Designing a nanobody against a fungal Myb-like domain

The target is a Myb-like domain-containing protein from Rhizophagus irregularis, or possibly one domain of it. The site is largely helical, with hydrophobic and charged side chains, and takes in adjoining loops.

Target sequence: MENHQENTWPLYEEMLLFELVNEHGKKDWTLIASELAAKSFKKSSERTATNCKIKYDELFSNYYNPFIQQ

Starting nanobody: EVQLQASGGGLVQAGGSLRLSCAASGRTSFIVFMAWFRQAPGKEREFVTAIEWPDGITSYTDSVKGRFTISRDNAKNTVYLEMNSLKPEDTAVYYCATIEFGGRGRITDESAYSYWGQGTQVTVSS

In silico complex, binder last:
Amino acid sequence: MENHQENTWPLYEEMLLFELVNEHGKKDWTLIASELAAKSFKKSSERTATNCKIKYDELFSNYYNPFIQQ
Amino acid sequence: EVQLQASGGGLVQAGGSLRLSCAASGRTSFIVFMAWFRQAPGKEREFVTAIEWPDGITSYTDSVKGRFTISRDNAKNTVYLEMNSLKPEDTAVYYCATIEFGGRGRITDESAYSYWGQGTQVTVSS
Repeated sequence: MENHQENTWPLYEEMLLFELVNEHGKKDWTLIASELAAKSFKKSSERTATNCKIKYDELFSNYYNPFIQQ
Repeated sequence: EVQLQASGGGLVQAGGSLRLSCAASGRTSFIVFMAWFRQAPGKEREFVTAIEWPDGITSYTDSVKGRFTISRDNAKNTVYLEMNSLKPEDTAVYYCATIEFGGRGRITDESAYSYWGQGTQVTVSS
């Protein structure tokens, strides 16, 4: 089993992620990941651009918009 | 923890235009959506339009599509509702509301929204 992603984030990191996405937009995930890792004192390998995007998409799926097709 | 102030309502003739504002203050960094709802006398409050905070994606109920435009001031936590080609059936109290991080739900449902403004009256005469 390789390439496991962490499925559970502390609430404070989820809040930081949302704040950073609101600041930078849903783009430049490398920048978002680096700032998140720095602010949460995590290794960059723990909070990559890929797992930040996946986590954000998971959190955002809590909101259903009937006017937009997925 | 978020305060919303809606303003800009008034009396206008059918076919006229109005611009509403909704200013957010307090802890605004976790806003996900800001929306306008309206409530006509004797009716339930209904969804009008919403804007997604990160990318500015907009959504509209069918009855206002093409006539109303929601927008956001990027430098401020303020949204605007430009209402054109107004009709008597648009008469209502207009409320702004926010969905914040940590919530869940359908953006057209009142129950998804955490904070609400007091509302501003729009009256369209024939």

Every structure and outcome here comes from computer prediction, and nothing is measured. Numbering runs sequentially along each chain, without an antibody scheme. Mutations are always in the binder, and each mutant is made from and compared with the template, the best design so far.

1. In CDR1, F30 rests on target M15, and in CDR2, P54 rests on target V21 and K26. Is the F30Y/P54V mutant a downgrade from the starting design? No, it is a predicted upgrade and becomes the template. Y30 adds packing and a hydrogen bond with target E19, while V54 also reaches target N22. The wider contact may help, but neither mutation can be credited alone.

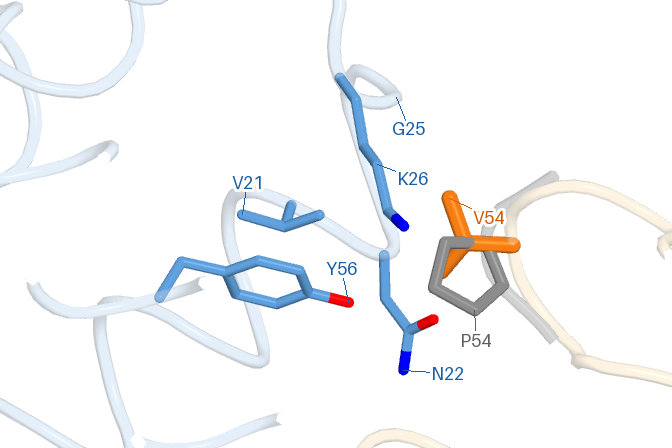
P54V beside target V21, N22 and K26, with the old side chain gray, the new one orange and target residues blue. Here and below, any dashes link polar atoms that lie close in one sampled model; the text follows the consensus of the predictions, so the two can differ.

2. Y30 touches target M15 and E19. In CDR3, G105 makes backbone hydrogen bonds with target N62 and Y64, and T108 lies against target P66 and F67. Does Y30R/G105R/T108I improve affinity? No, predicted affinity drops sharply. R30 forms a salt bridge with E19 and I108 keeps the same partners, but R105 loses the bond to Y64. The loop may need glycine's flexibility there.

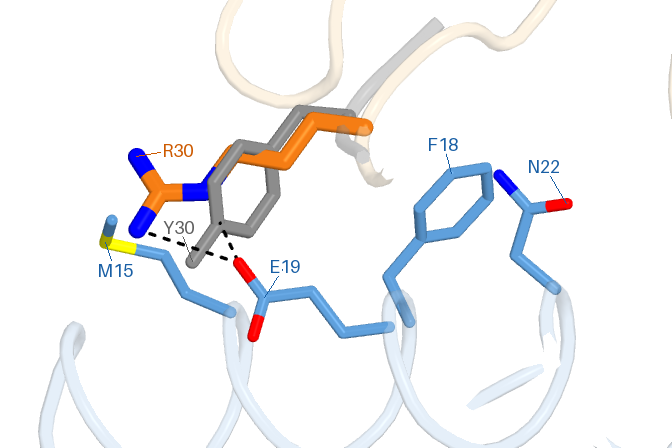
Y30R beside target M15 and E19.

3. Besides Y30 on target M15 and E19, the template has two CDR3 residues bonding through their backbones: G102 to target Y63, and I107 to target Y64, while also touching target N65. Is Y30L/G102M/I107Y at least as good? Yes, it is predicted to surpass the template and replaces it. L30 keeps the packing without the hydrogen bond, M102 reaches target L11, and Y107 lies on Y64 and bonds to Y63's backbone. Binder F47 and S59 leave target F67, while binder S29 gains a bond to E19, and F33 and E52 gain contacts with Y64. Extra nonpolar packing may contribute, though too much shifts to single out a cause.

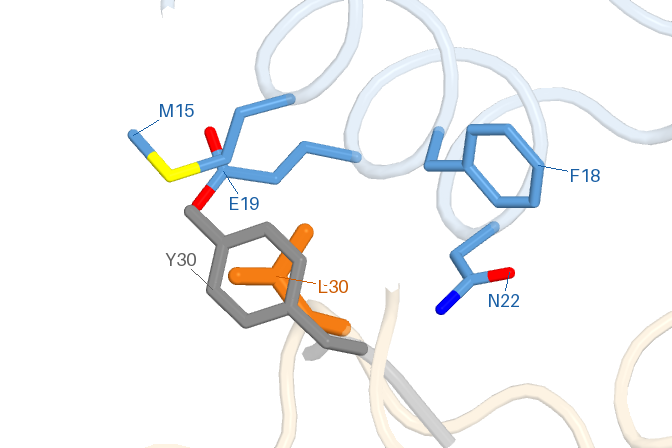
Y30L beside target M15 and E19.

4. CDR1's V32 sits against target F18, F60 and Y63, and F33 against target F60, Y63 and Y64. CDR3's R106 touches target P66. True or false: V32R/F33Y/R106S would outperform the template. False, it is predicted to do far worse, and no reliable binding arrangement emerges. Forcing a long, charged arginine among aromatic rings is a plausible cause.

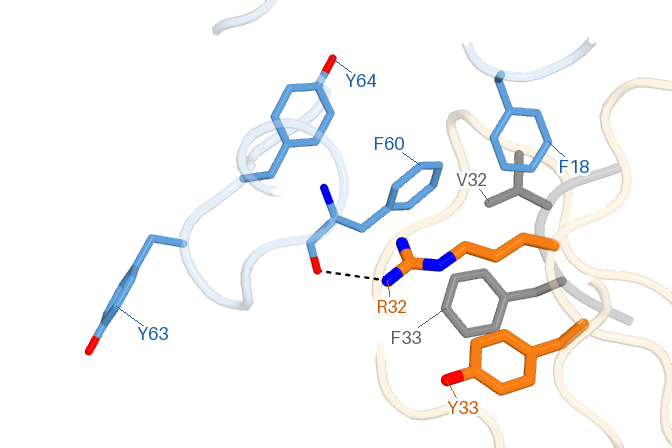
V32R and F33Y with target F18, F60, Y63 and Y64.

5. In CDR2, V54 nestles against target V21, N22, G25 and K26, and D55 forms a salt bridge with that lysine. Would V54A/D55L make the binder better? Probably not; it looks much worse, and the model cannot place it with confidence. Alanine offers less surface and leucine cannot pair with a charge, so either loss could matter.

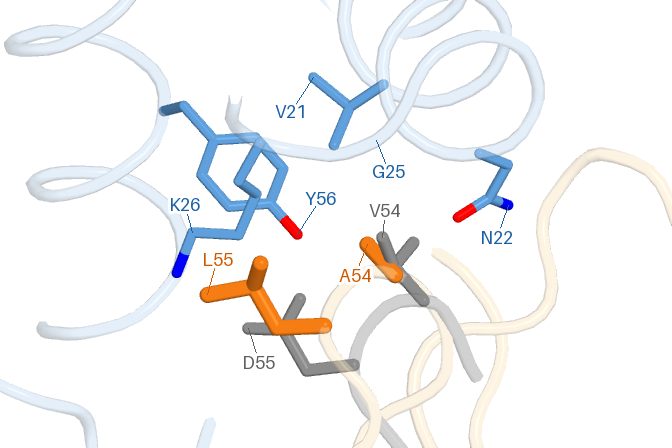
V54A and D55L with target V21, N22, G25 and K26.

6. CDR3's F101 spans target L11, E14, M15 and F18, while G105 only grazes target N62, Y63 and P66. Does F101I/G105Y leave affinity intact? No, predicted affinity falls steeply, and the binder's position becomes uncertain. Isoleucine may cover the helix less well than a flat ring, and tyrosine may crowd the loop where glycine fits.

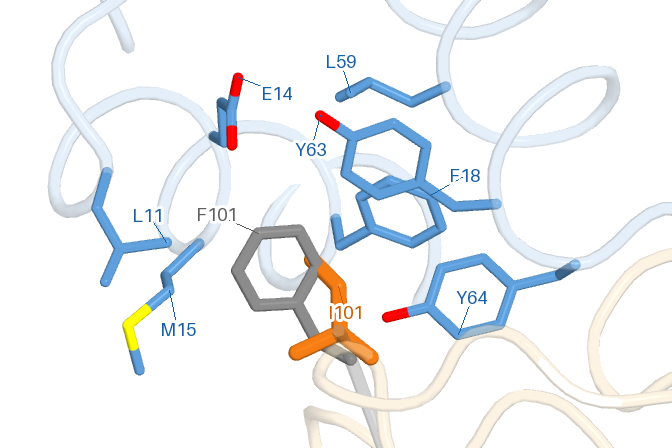
F101I with target L11, E14, M15 and F18.

7. V54 and D55 flank target K26, and CDR3's G103 bonds through its backbone to target Y63. Should V54A/D55Y/G103P be considered a downgrade? Yes, a large predicted one, with no trustworthy model of the complex. Again the valine shrinks and the negative charge goes. Proline also restricts the backbone and lacks an amide hydrogen, which could disturb CDR3.

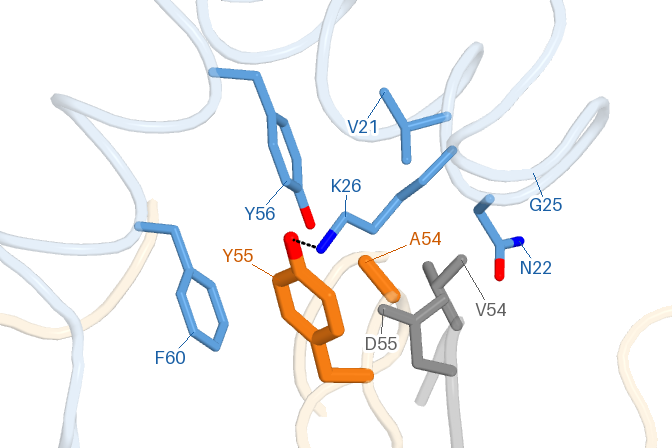
V54A and D55Y with target V21, N22 and K26.

8. In CDR3, I99 leans on target Y63 and R106 on target P66. Does I99L/R106P improve affinity? Yes, predicted affinity improves, and this mutant becomes the template. P106 stays on P66, while L99 now meets target Y64. Binder V32 moves from Y63 to Y64, and F33 also leaves Y63. Binder F101 gains packing on Y63 and a backbone bond to Y64, as binder E52 loses its bond to Y64. Proline may steady the loop while leucine suits the rearranged tyrosines, but their effects are not separated.

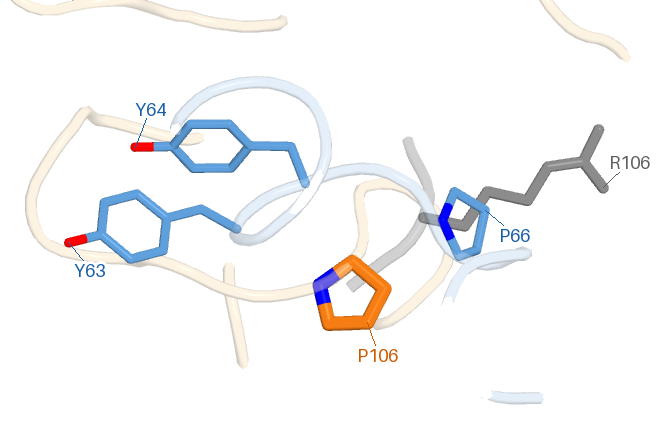
R106P beside target Y63, Y64 and P66.

9. F33 presses on target F60 and Y64, and CDR3's R104 lies along target Y63. Does F33V/R104A at least match the template? No, it is predicted to fall far short. Neither smaller residue holds a lasting contact. The binder also loses E52's salt bridge to target K26 and the backbone bonds from F101 to Y64 and G105 to Y63. The short side chains probably cannot reach the aromatic rings.

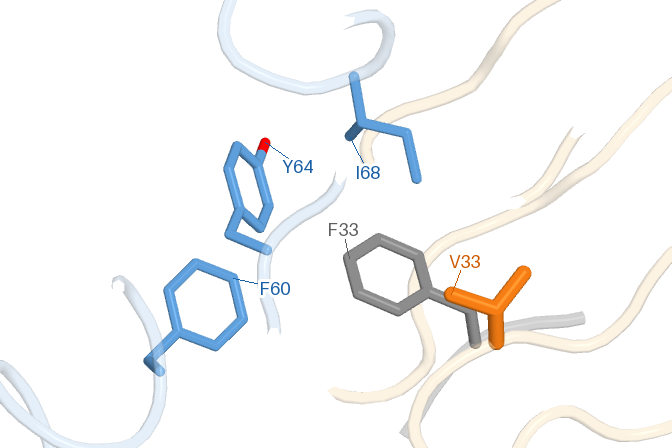
F33V beside target F60 and Y64.

10. R104 contacts target Y63, and T108 contacts target P66. True or false: R104G/T108I would bind better than the template. False, it is expected to bind far more weakly. Both positions lose stable contact, binder F101 leaves Y63, and the same two CDR3 backbone bonds disappear. The arginine may help hold this loop against the target, although T108I, present in both this mutant and mutant 2, is also suspect.

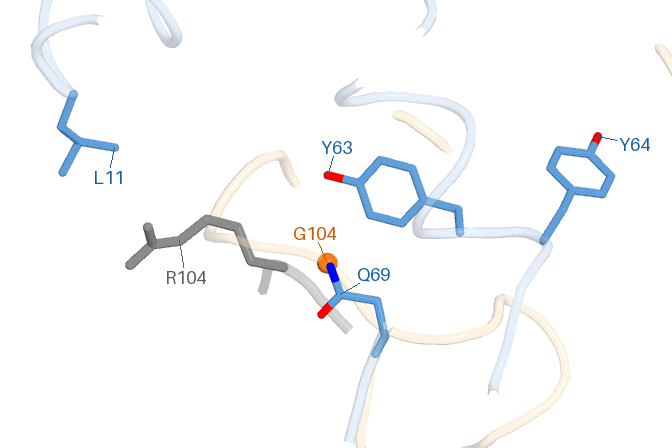
R104G near target Y63 and Y64.

11. In CDR1, T28 just brushes target N22, and I31 bonds to it through the backbone. Would T28N/I31V make the binder better? Probably not; it looks about the same, so the template stays. Both contacts persist, which makes sense if neither depends much on the side chain.

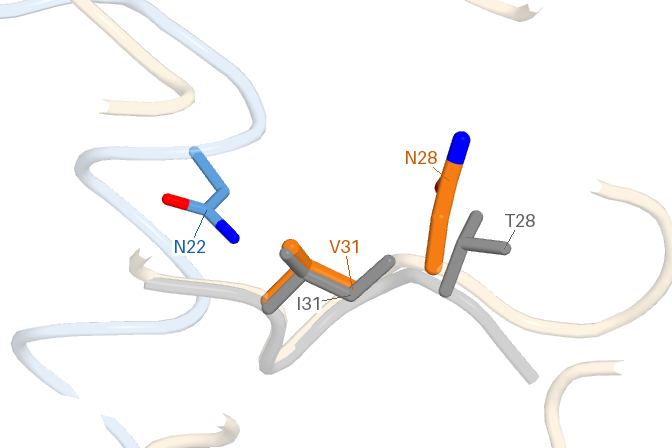
T28N and I31V beside target N22.

12. V32 fits against target F18, F60 and Y64, while F101 covers target L11, E14, M15, F18 and Y63. Does V32I/F101S leave affinity intact? No, predicted affinity drops a long way. I32 keeps the same partners, but S101 packs only against F18, retaining its backbone bond to Y64. New contacts, including a salt bridge from binder R104 to E14, do not make up the difference. Losing the ring is the likelier cause.

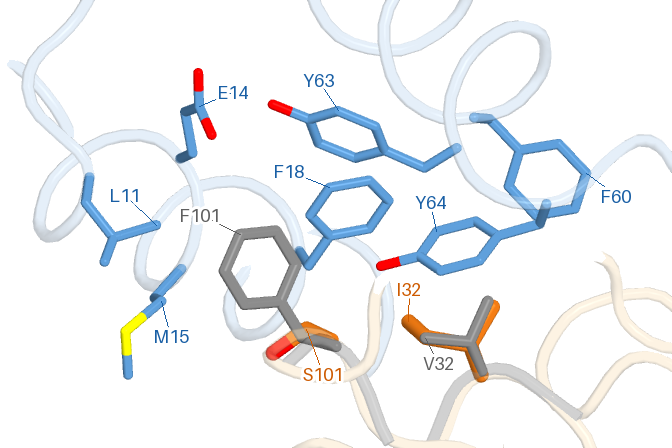
F101S and V32I with target L11, M15, F18 and F60.

13. F101 covers that same patch, and R104 rests on target Y63. Is F101L/R104E a downgrade? Yes, a severe one in the prediction. L101 retains target E14, M15 and F18 but no longer packs on L11 or Y63, and E104 finds no consistent partner. Binder V32 and L99 slip from target Y64 to Y63. Leucine may be too small, and the reversed charge may sit poorly near E14.

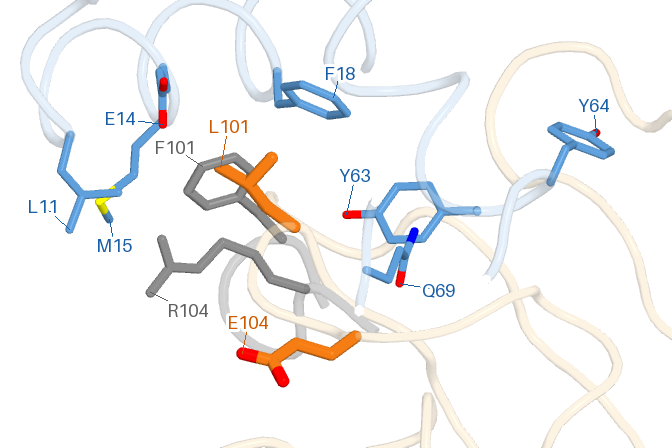
F101L and R104E with target L11, E14, F18 and Y63.

14. L30 lies on target M15 and E19, and I31's backbone bonds to target N22. Does L30N/I31T improve affinity? No, predicted affinity is roughly steady, and the template is kept. N30 adds a hydrogen bond to E19, T31 preserves the N22 bond, and binder T28 gains one to N22, while binder S29 lets go of E19. These polar exchanges may cancel out.

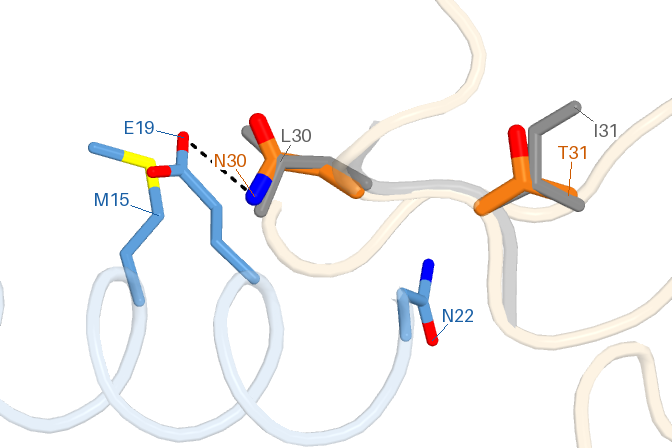
L30N and I31T with target M15, E19 and N22.

15. Again L30 touches target M15 and E19, and I31 bonds to target N22. Is L30G/I31F at least as good as the template? Yes, it is predicted to match it, without replacing it. G30 only skims N22 and binder S29 loses E19, yet F31 keeps the backbone bond. Packing from position 30 therefore seems dispensable in this setting.

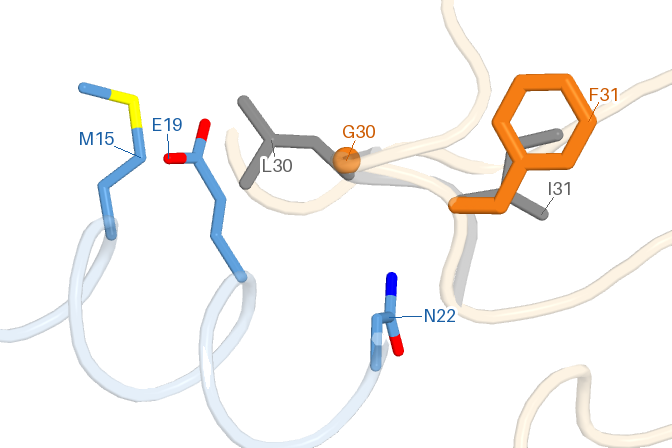
L30G and I31F with target M15, E19 and N22.

16. L99 and R104 contact target Y64 and Y63, respectively. True or false: L99Y/R104L would outperform the template. False, it is predicted to fare much worse, and no convincing placement is found. Tyrosine may be too bulky at 99, and leucine lacks arginine's reach and charge.

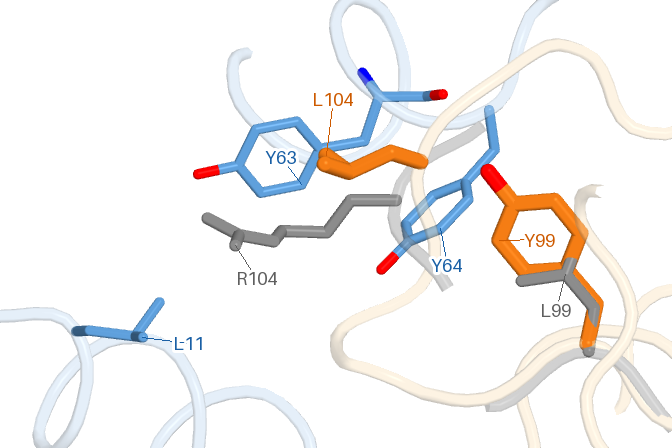
L99Y and R104L laid onto the earlier design's pose, near target Y63 and Y64.

The best design is mutant 8, which carries F30L, P54V, I99L, G102M, R106P and I107Y. It is predicted to bind far better than the start, with a confidently modelled interface.

Final sequence: EVQLQASGGGLVQAGGSLRLSCAASGRTSLIVFMAWFRQAPGKEREFVTAIEWVDGITSYTDSVKGRFTISRDNAKNTVYLEMNSLKPEDTAVYYCATLEFMGRGPYTDESAYSYWGQGTQVTVSS

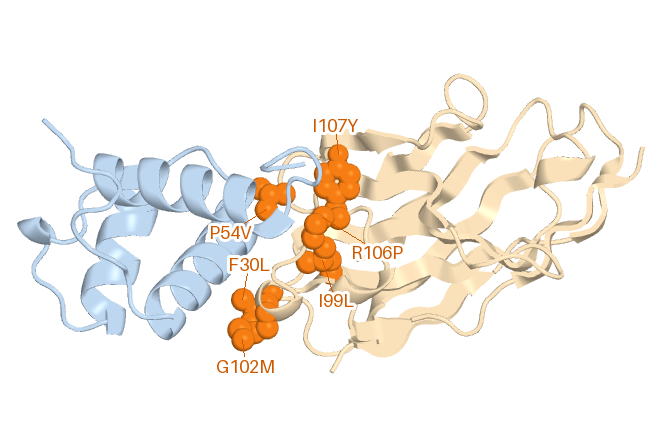
The final complex, with the target pale blue, the binder pale orange and side chains that differ from the start as orange spheres.

The predictions favor a binder that covers the target's hydrophobic helical face. Binder F101 supplies a broad ring over target L11, M15, F18 and Y63, with M102 beside it. Binder V32, F33 and L99 fit around target F18, F60 and Y64. At target K26, the favored arrangement is valine at binder position 54 with acidic residues at 52 and 55. Along target Y63 to P66, it is binder R104, G105, P106 and Y107, combining packing with backbone hydrogen bonds. Binder positions 28, 30 and 31 look tolerant.

The predictions argue against shrinking binder F101, replacing R104 or G105, changing F33, putting a charge at 32, introducing T108I, or giving up V54 and D55 together. Since every mutant changes several residues, these preferences remain inferences, best supported where different substitutions at one position agree.